Substitutions at the interface of a nanobody and ThiS

The target was the bacterial thiamine biosynthesis protein ThiS: MIVIEVRFFGGQHLFTRRLSPEIARALPMVTLPDGATVEDLLRLLNISTGEGRPLVSVNRFLQRENAPLADGDRVQLMVTVAGGAH

The starting binder was a nanobody of 119 residues: QVQLQESGGGLVQAGGSLRLSCAASGTFFRGKVMGWYRQAPGKQREWVAGIDSDGDTIYADFVKGRFTISRDNAKNTVFLQMNSLKPEDTAVYYCNRVRLGRGGGPGPWGKGTQVTVSS

Backbone model:
């Protein structure tokens, strides 16, 4: 298992309305299986992985690829207007 | 109406540094995510860096630690410290709000500030 830190860049609270109670209570920390990717994280958070996918940074740098995550990574999410409803 | 003024560009040799500034109106700036973009001749405008109202930052991958975005909320100003400049960094640099969504970027745009890096 890996543990990462997830932050919502720009204070975008609309993400948090779609989280399960278990995940919301553990924020900003998220536990994932070893070898989990950016898209695995988005799926866990009930966030679109296709069109409307948020901008994702890993350790302060924008990540456009479906890269593997590592234990201790700091991930920032920024929802686009098209994906930010709710 | 344009509510932004970029400055600090110029001609510099490779390996050099520049500090860009962007003065904005308070209503455009306050509480917003601000960012820097750049556009080289014949290329699309691309995002460089962003900073939220709490000072948290995100960078494009090509920055590779060479640039630092910062803000002064009291002066409604955003900065870009550019170090280890390369000829590939030659572009007009623009600041704006980071407005996420369709269209890929914010508007309205300022005039920008030209950065030219010679080899």
């Amino acid at each position: 298992m890996i543990v990462i830190e997830v932050r919502f860049f720009g204070g975008q609270h609309l993400f948090t309305r779609r989280l399960s109670p278990e995940i919301a209570r553990a924020l900003p920390m998220v536990t994932l299986p070893d070898g989990a990717t950016v898209e695995d994280l988005l799926r866990l958070l009930n966030i679109s992985t296709g069109e409307g996918r948020p901008l994702v940074s890993v350790n302060r740098f924008l990540q456009r690829e479906n890269a593997p995550l590592a234990d201790g990574d700091r991930v920032q999410l920024m929802v686009t207007v098209a994906g930010g409803a709710h | 109406q344009v509510q932004l003024q970029e400055s600090g560009g110029g001609l510099v040799q490779a390996g050099g540094s520049l500090r860009l500034s962007c003065a904005a109106s308070g209503t455009f700036f306050r509480g917003k995510v601000m960012g820097w973009y750049r556009q080289a001749p014949g290329k699309q405008r691309e995002w460089v860096a962003g900073i939220d109202s709490d000072g948290d930052t995100i960078y494009a991958d090509f920055v590779k630690g060479r640039f630092t975005i910062s803000r002064d909320n009291a002066k409604n100003t955003v900065f870009l410290q550019m170090n280890s400049l390369k000829p590939e960094d030659t572009a007009v640099y623009y600041c704006n709000r980071v407005r996420l969504g369709r269209g890929g970027g914010p508007g309205p745009w300022g005039k920008g500030t030209q950065v030219t890096v010679s080899s």

Residues are numbered sequentially along each chain, not by an antibody scheme. All structures and changes in binding were predicted by computation, and none was measured.

The site combined strands and loops of ThiS. Binder Val33, in the first complementarity-determining region (CDR1), packed against target Phe9, as did Asp52, Asp56 and Ile58 of CDR2. Binder Asp56 also met a polar patch formed by target Arg60, Arg74 and Gln76. Binder Tyr59 ran alongside the target loop from Arg60 to Leu62, and framework Trp47 rested on that leucine. In CDR3, binder Val98 and Leu100 touched target Met78, with Leu100 also reaching target Leu55 and the stretch from Val79 to Val81. Every substitution was made in the binder, and each trial was built on and compared with the current lead, initially the starting design.

Trial 1. The Thr57Trp mutant looked like an improvement in the prediction. Threonine had hydrogen-bonded to target Arg60 and, through its backbone, to both Arg60 and Gln76. Tryptophan kept the backbone bond to Arg60 and packed against that residue. A broad indole ring is a good partner for an arginine side chain, and this packing probably outweighed the polar contacts given up. The variant became the current lead.

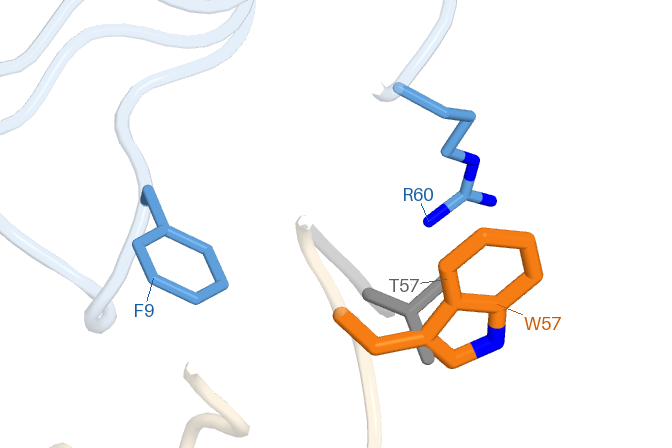
Thr57Trp near target Phe9 and Arg60, with the old side chain in gray, the new one in orange and target residues in blue. Only one of the repeated predictions is pictured each time, with dashes for its possible hydrogen bonds; a bond that most other predictions lack is treated as absent in the text.

Trial 2. The Asp52His + Asp56Pro + Leu100Arg variant was predicted to bind far worse, and it could not be placed reliably on the target. In the lead, binder Asp52 lay against target Phe9 and Gly10, binder Asp56 formed salt bridges with target Arg60 and Arg74, and binder Leu100 contacted target Leu55, Met78 and Thr80. Removing acidic groups or putting a charge on a largely nonpolar patch could each have done harm, but the effects were not separable.

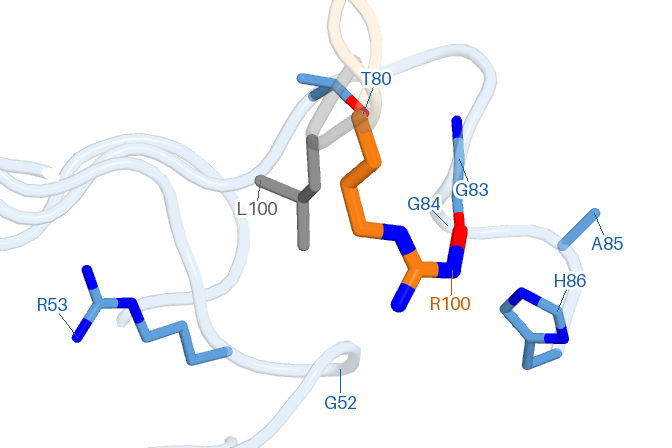
Leu100Arg with target Arg53, Thr80 and Gly83 through His86.

Trial 3. With Tyr59Asp, the binder was expected to engage the target much less readily. Tyrosine had rested on target Phe61 while its backbone paired with those of target Arg60 and Leu62. No dependable arrangement emerged for the variant. Aspartate can make the same backbone bonds in principle, so the likelier cause was a short, charged side chain where an aromatic ring had been.

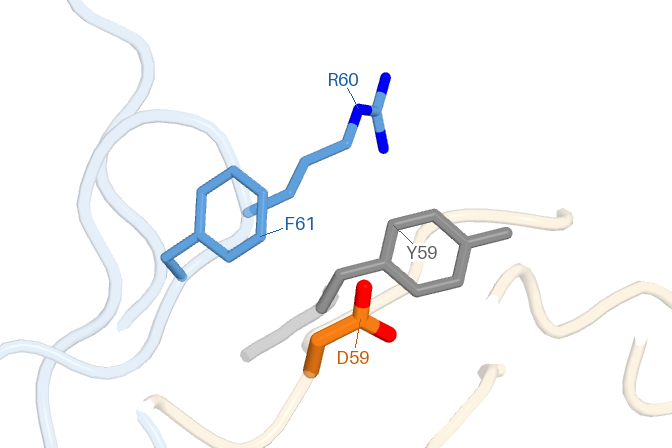
Tyr59Asp beside target Arg60 and Phe61.

Trial 4. When Asp56Phe was modeled, the complex was greatly destabilized and its geometry became uncertain. Aspartate had formed salt bridges with target Arg60 and Arg74 and a hydrogen bond with target Gln76. A phenyl ring can supply neither kind of bond, which suggested that this basic patch needed a compact, acidic partner.

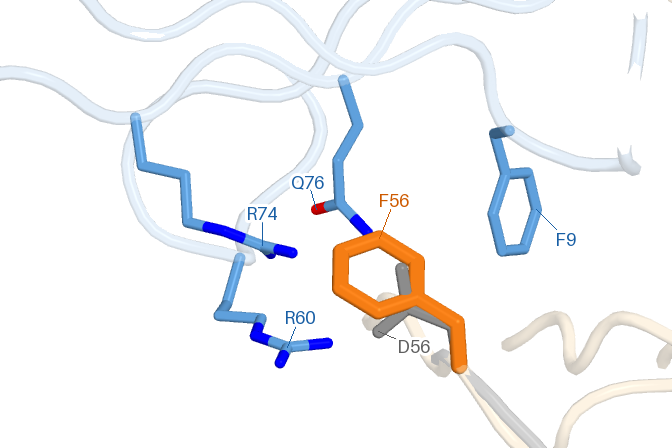
Asp56Phe laid onto the earlier design's pose, with target Phe9, Arg60, Arg74 and Gln76.

Trial 5. The Val33Pro + Asp56Phe + Trp57Thr mutant looked like a long step backward in the model, which gave no trustworthy complex. Binder Val33 had packed against target Phe9 and Met78, and binder Trp57 against target Arg60. Asp56Phe had been enough to cause such a loss alone, so the trial said little about the proline.

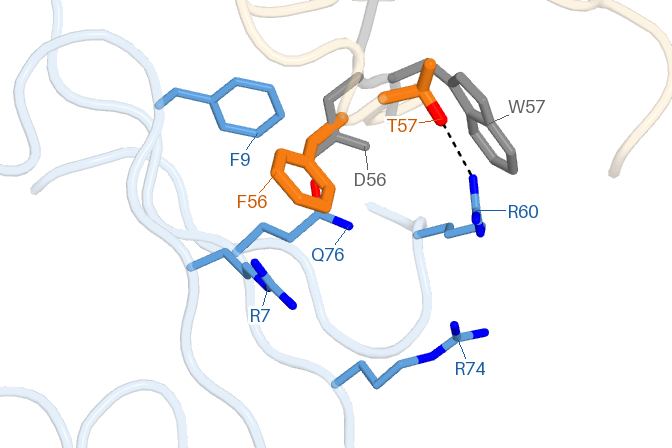
Asp56Phe + Trp57Thr with target Arg7, Phe9, Arg60, Arg74 and Gln76.

Trial 6. For the Asp52Tyr variant, computed binding was far weaker, with no settled position on ThiS. Aspartate had fitted against target Phe9 and Gly10 and hydrogen-bonded to the Gly10 backbone. An aromatic ring might seem a natural neighbor for Phe9, but so near the target's main chain there was probably too little room for one.

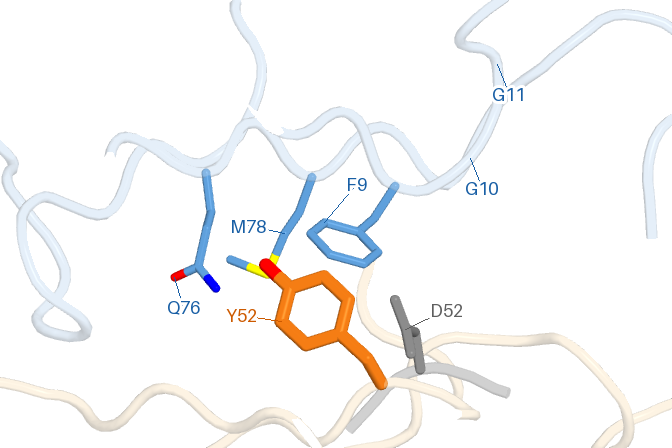
Asp52Tyr with target Phe9, Gly10, Gly11, Gln76 and Met78.

Trial 7. Carrying Ile51Met + Asp52Thr + Arg102Gln, the binder was predicted to bind much less readily, and its new contacts could not be assigned. Binder Ile51 had only grazed target Phe9, while binder Arg102 had lain against the similarly charged target Arg64. Any relief of that repulsion was evidently insufficient. Loss of the bond from binder Asp52 to target Gly10 was a plausible cause, although Asp52Thr was not tested alone.

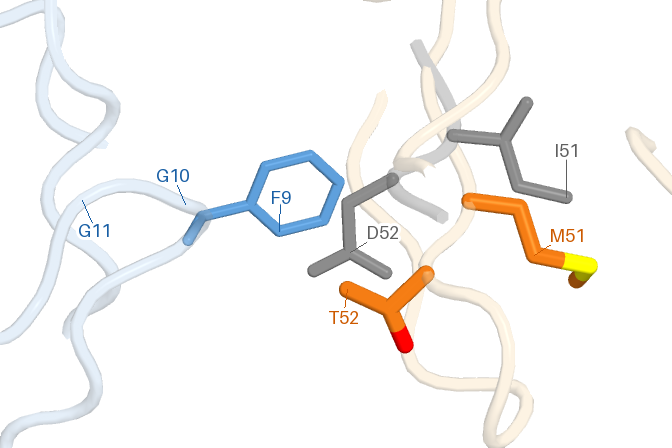
Asp52Thr + Ile51Met near target Phe9, Gly10 and Gly11.

Trial 8. Modeling Asp52Pro + Asp56Gly + Ile58His severely destabilized the complex, leaving no credible binding mode. Binder Ile58 had packed among target Phe9, Ser57, Phe61, Leu62 and Gln76. The variant put a more polar ring in its place and also removed the carboxylates facing target Gly10 and the basic patch, so no single substitution could be blamed.

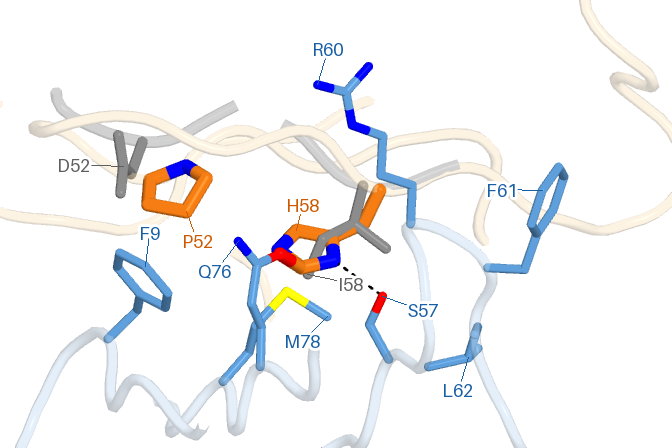
Ile58His + Asp52Pro with target residues including Phe9, Ser57, Phe61, Leu62 and Gln76.

Trial 9. The Trp57Gln mutant appeared to be a step backward in predicted binding. Glutamine hydrogen-bonded to target Arg60 but lacked the packing and backbone bond that tryptophan had made there. The binder shifted, so that its Val33 left target Met78 and its Asp56 lost the links to target Arg60 and Gln76. Both glutamine and threonine had now fared worse than tryptophan, suggesting that covering Arg60 mattered more than a side-chain hydrogen bond to it.

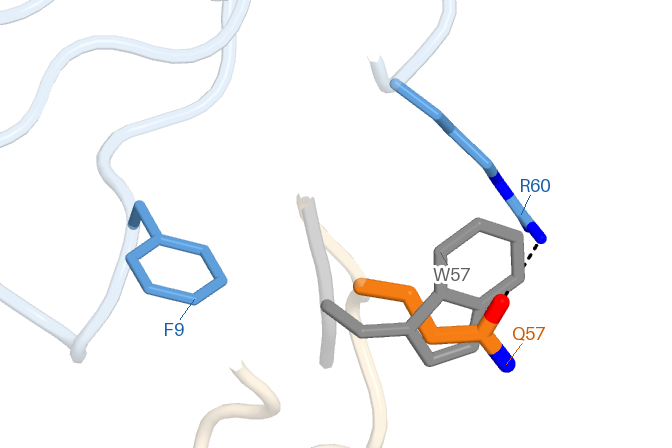
Trp57Gln beside target Phe9 and Arg60.

Trial 10. The Arg30Ser + Val33Pro + Gly105Ala variant was computed to bind better. Binder position 30 made no lasting contact before or after, and Pro33 kept target Phe9 while releasing Met78. Unlike the glycine it replaced, Ala105 engaged the target's C-terminal tail, pairing backbones with Gly83 and packing against Ala85. As the binder repositioned, its Tyr37, Ile58 and Val98 gained target Ala85, Met78 and Phe9, respectively. Its Ile58 also left target Leu62, and its Arg102 moved away from target Arg64. The tail contacts and reduced repulsion may both have helped, but no substitution could be credited alone. All three passed into the current lead.

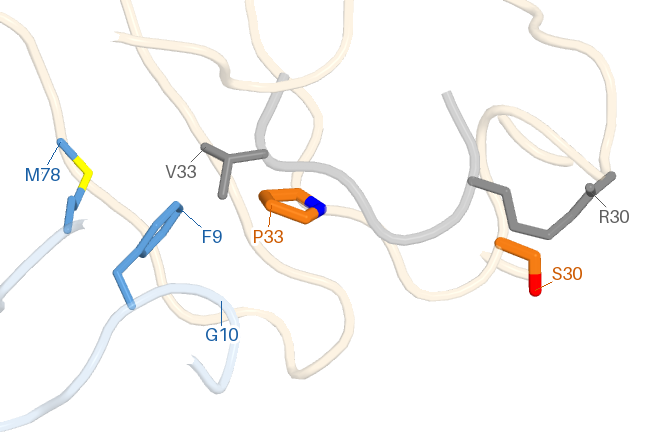
Val33Pro + Arg30Ser with target Phe9, Gly10 and Met78.

Trial 11. After Asp56Glu + Tyr59His + Gly104Asn, the binder was expected to bind less readily. Glutamate kept the bonds to target Arg60, Arg74 and Gln76, histidine kept the backbone pairing and the contact with target Phe61, and position 104 still only brushed target Gly83 and Gly84. Target Met78 exchanged binder Ile58 for Val98. These nearly unchanged contacts did not explain the decline.

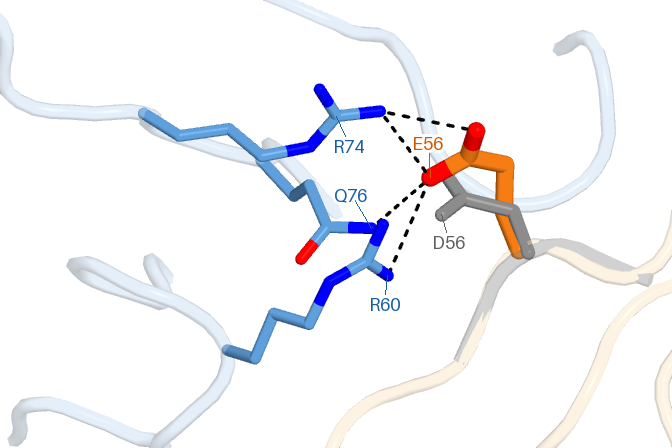
Asp56Glu with target Arg60, Arg74 and Gln76.

Trial 12. When Arg99Ile + Gly101Leu + Pro106Gly was modeled, the complex was strongly destabilized. Binder Arg99 and Gly101 had bonded to the backbone of target Ala85, and binder Pro106 had rested on target Gly83. Afterward Ile99 had no persistent contact, and the other two scarcely reached target Ala82. In the shifted complex, binder Pro33 gained target Gly10, but binder Leu100 lost target Leu55 and Val81, and binder Trp57 lost a backbone bond to target Gln76. Glycine and proline strongly influence loop shape, so CDR3 had probably ceased to match the tail.

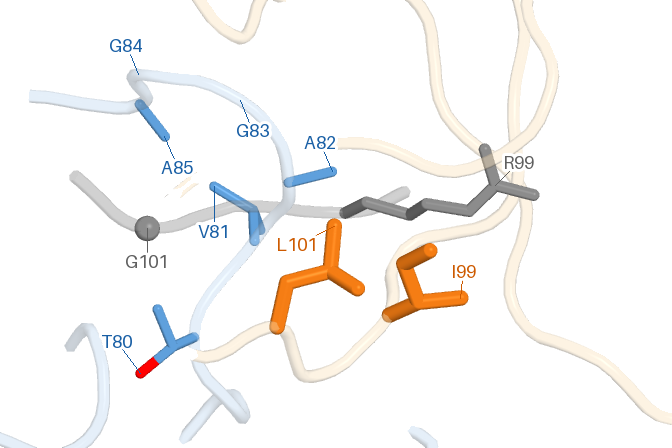
Arg99Ile + Gly101Leu along target Thr80 through Ala85.

Trial 13. The Asp56Phe + Ile58Leu + Arg99Gly mutant looked like a major setback in the prediction, and no reliable placement was found. The replaced residues had engaged, respectively, the target's basic patch, its surface around Phe9 and Met78, and its Ala85 backbone. Asp56Phe again offered a sufficient explanation, leaving the other effects unknown.

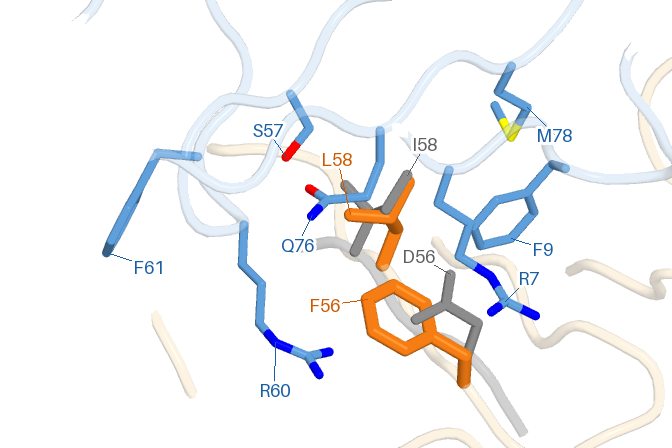
Ile58Leu + Asp56Phe with target residues including Phe9, Ser57, Arg60, Gln76 and Met78.

Trial 14. For the Ile51Lys variant, predicted binding was weaker. Lysine, like isoleucine, made only glancing contact with target Phe9, and binder Pro33 gained a contact with target Gly10. Nothing in these contacts accounted for the loss, and the current lead was retained.

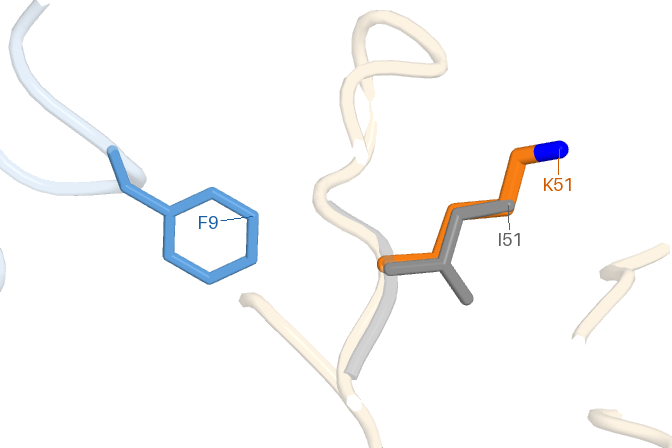
Ile51Lys near target Phe9.

Trial 15. With Ile58Gly, the binder was computed to bind far less readily and had no well-defined position. Isoleucine had filled the space among target Phe9, Ser57, Gln76 and Met78. Removing the side chain presumably left this surface uncovered and may also have loosened the CDR2 backbone.

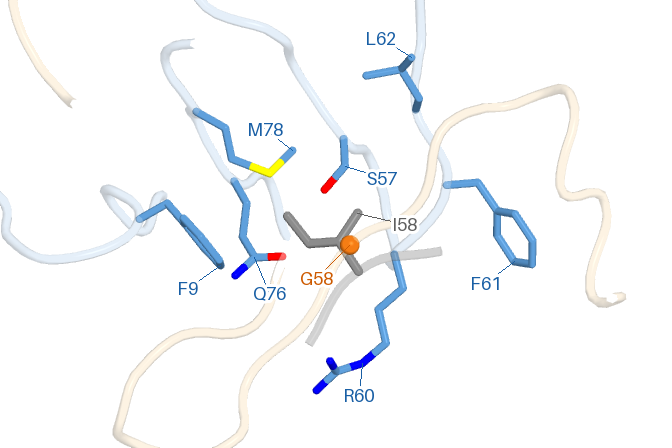
Ile58Gly with target residues including Phe9, Ser57, Gln76 and Met78.

Trial 16. Modeling Trp57Thr + Arg99Ser + Ala105Gly greatly destabilized the complex. Threonine traded packing on target Arg60 for a hydrogen bond. Serine lost the backbone bond to target Ala85 and merely skimmed Val79 and Thr80, while glycine let go of the tail. Binder Ile58 regained target Leu62, but binder Tyr37 lost target Ala85, and binder Leu100 lost target Leu55 and Val81. As in trial 12, a loosened hold on the tail probably contributed, here alongside the reversal of trial 1.

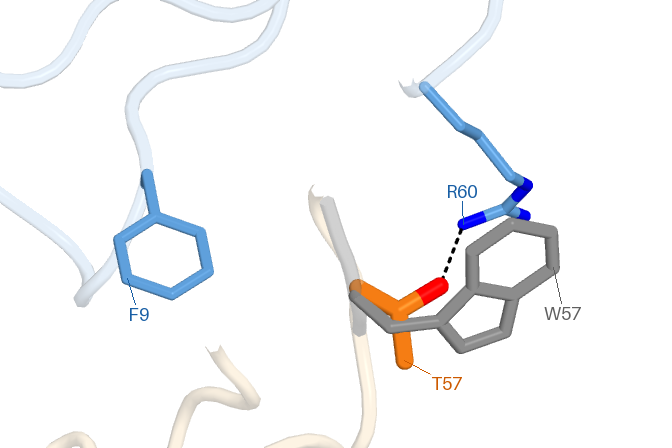
Trp57Thr beside target Phe9 and Arg60.

Trial 17. The Ile51Lys + Ile58Val + Gly104Thr mutant looked like an improvement in the model. Valine kept the nonpolar contacts with target Phe9 and Met78 and gave up those with the polar Ser57 and Gln76. Binder positions 51 and 104 remained at the fringes of target Phe9 and of target Gly83 and Gly84, respectively. Because Ile51Lys alone had been unfavorable, the gain presumably arose from one or both of its companions, or from the combination. All three entered the current lead.

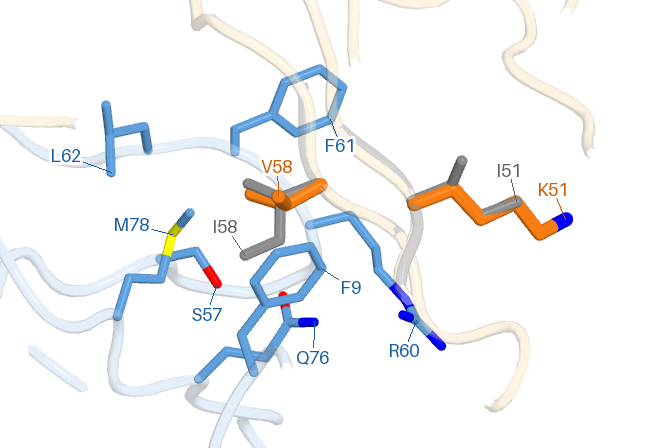
Ile58Val + Ile51Lys with target residues including Phe9, Ser57, Gln76 and Met78.

Trial 18. The Asp52Tyr + Asp56Gln + Tyr59Asn variant was predicted to bind far worse and yielded no dependable complex. It removed the carboxylate bonded to target Gly10, the charge paired with target Arg60 and Arg74, and the ring against target Phe61. Asp52Tyr had already caused a large loss alone, so the cost of the two amides could not be judged.

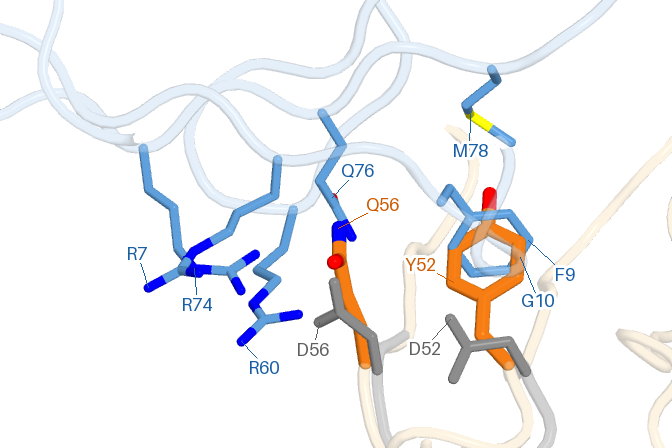
Asp52Tyr + Asp56Gln laid onto the earlier design's pose, with target residues including Phe9, Gly10, Arg60, Arg74 and Gln76.

The best design overall came from trial 17 and was predicted to bind far better than the start, with a confidently modeled interface. It carried Arg30Ser + Val33Pro + Ile51Lys + Thr57Trp + Ile58Val + Gly104Thr + Gly105Ala.

Its sequence was: QVQLQESGGGLVQAGGSLRLSCAASGTFFSGKPMGWYRQAPGKQREWVAGKDSDGDWVYADFVKGRFTISRDNAKNTVFLQMNSLKPEDTAVYYCNRVRLGRGTAPGPWGKGTQVTVSS

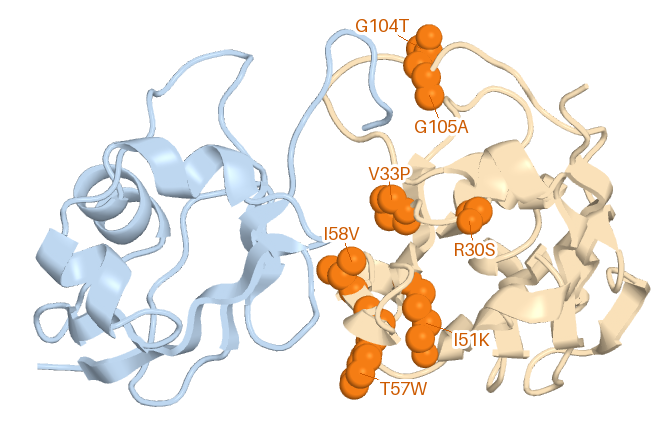
The whole final complex, with the target in pale blue, the binder in pale orange and side chains that differ from the start as orange spheres.

Against ThiS, the predictions favored a binder anchored by CDR2. They preferred aspartate at 52, against the backbone of target Gly10, and at 56, facing target Arg60, Arg74 and Gln76. Position 57 did best with tryptophan covering target Arg60, position 58 with a branched nonpolar residue such as valine or isoleucine over target Phe9 and Met78, and position 59 with tyrosine on target Phe61.

The favored design also held the target's tail from Gly83 to His86, largely through backbone bonds from binder Arg99, Gly101, Arg102, Gly103 and Ala105, so loop shape probably mattered most there. Binder Leu100 met target Leu55 and Val81, binder Pro33 and Val98 packed against target Phe9, and framework Tyr37 and Trp47 lent support.

The predictions disfavored aromatic replacements at binder positions 52 and 56, smaller polar residues at 57, glycine at 58, aspartate at 59 and lysine at 51 on its own, as well as combinations that drew CDR3 away from the target's tail.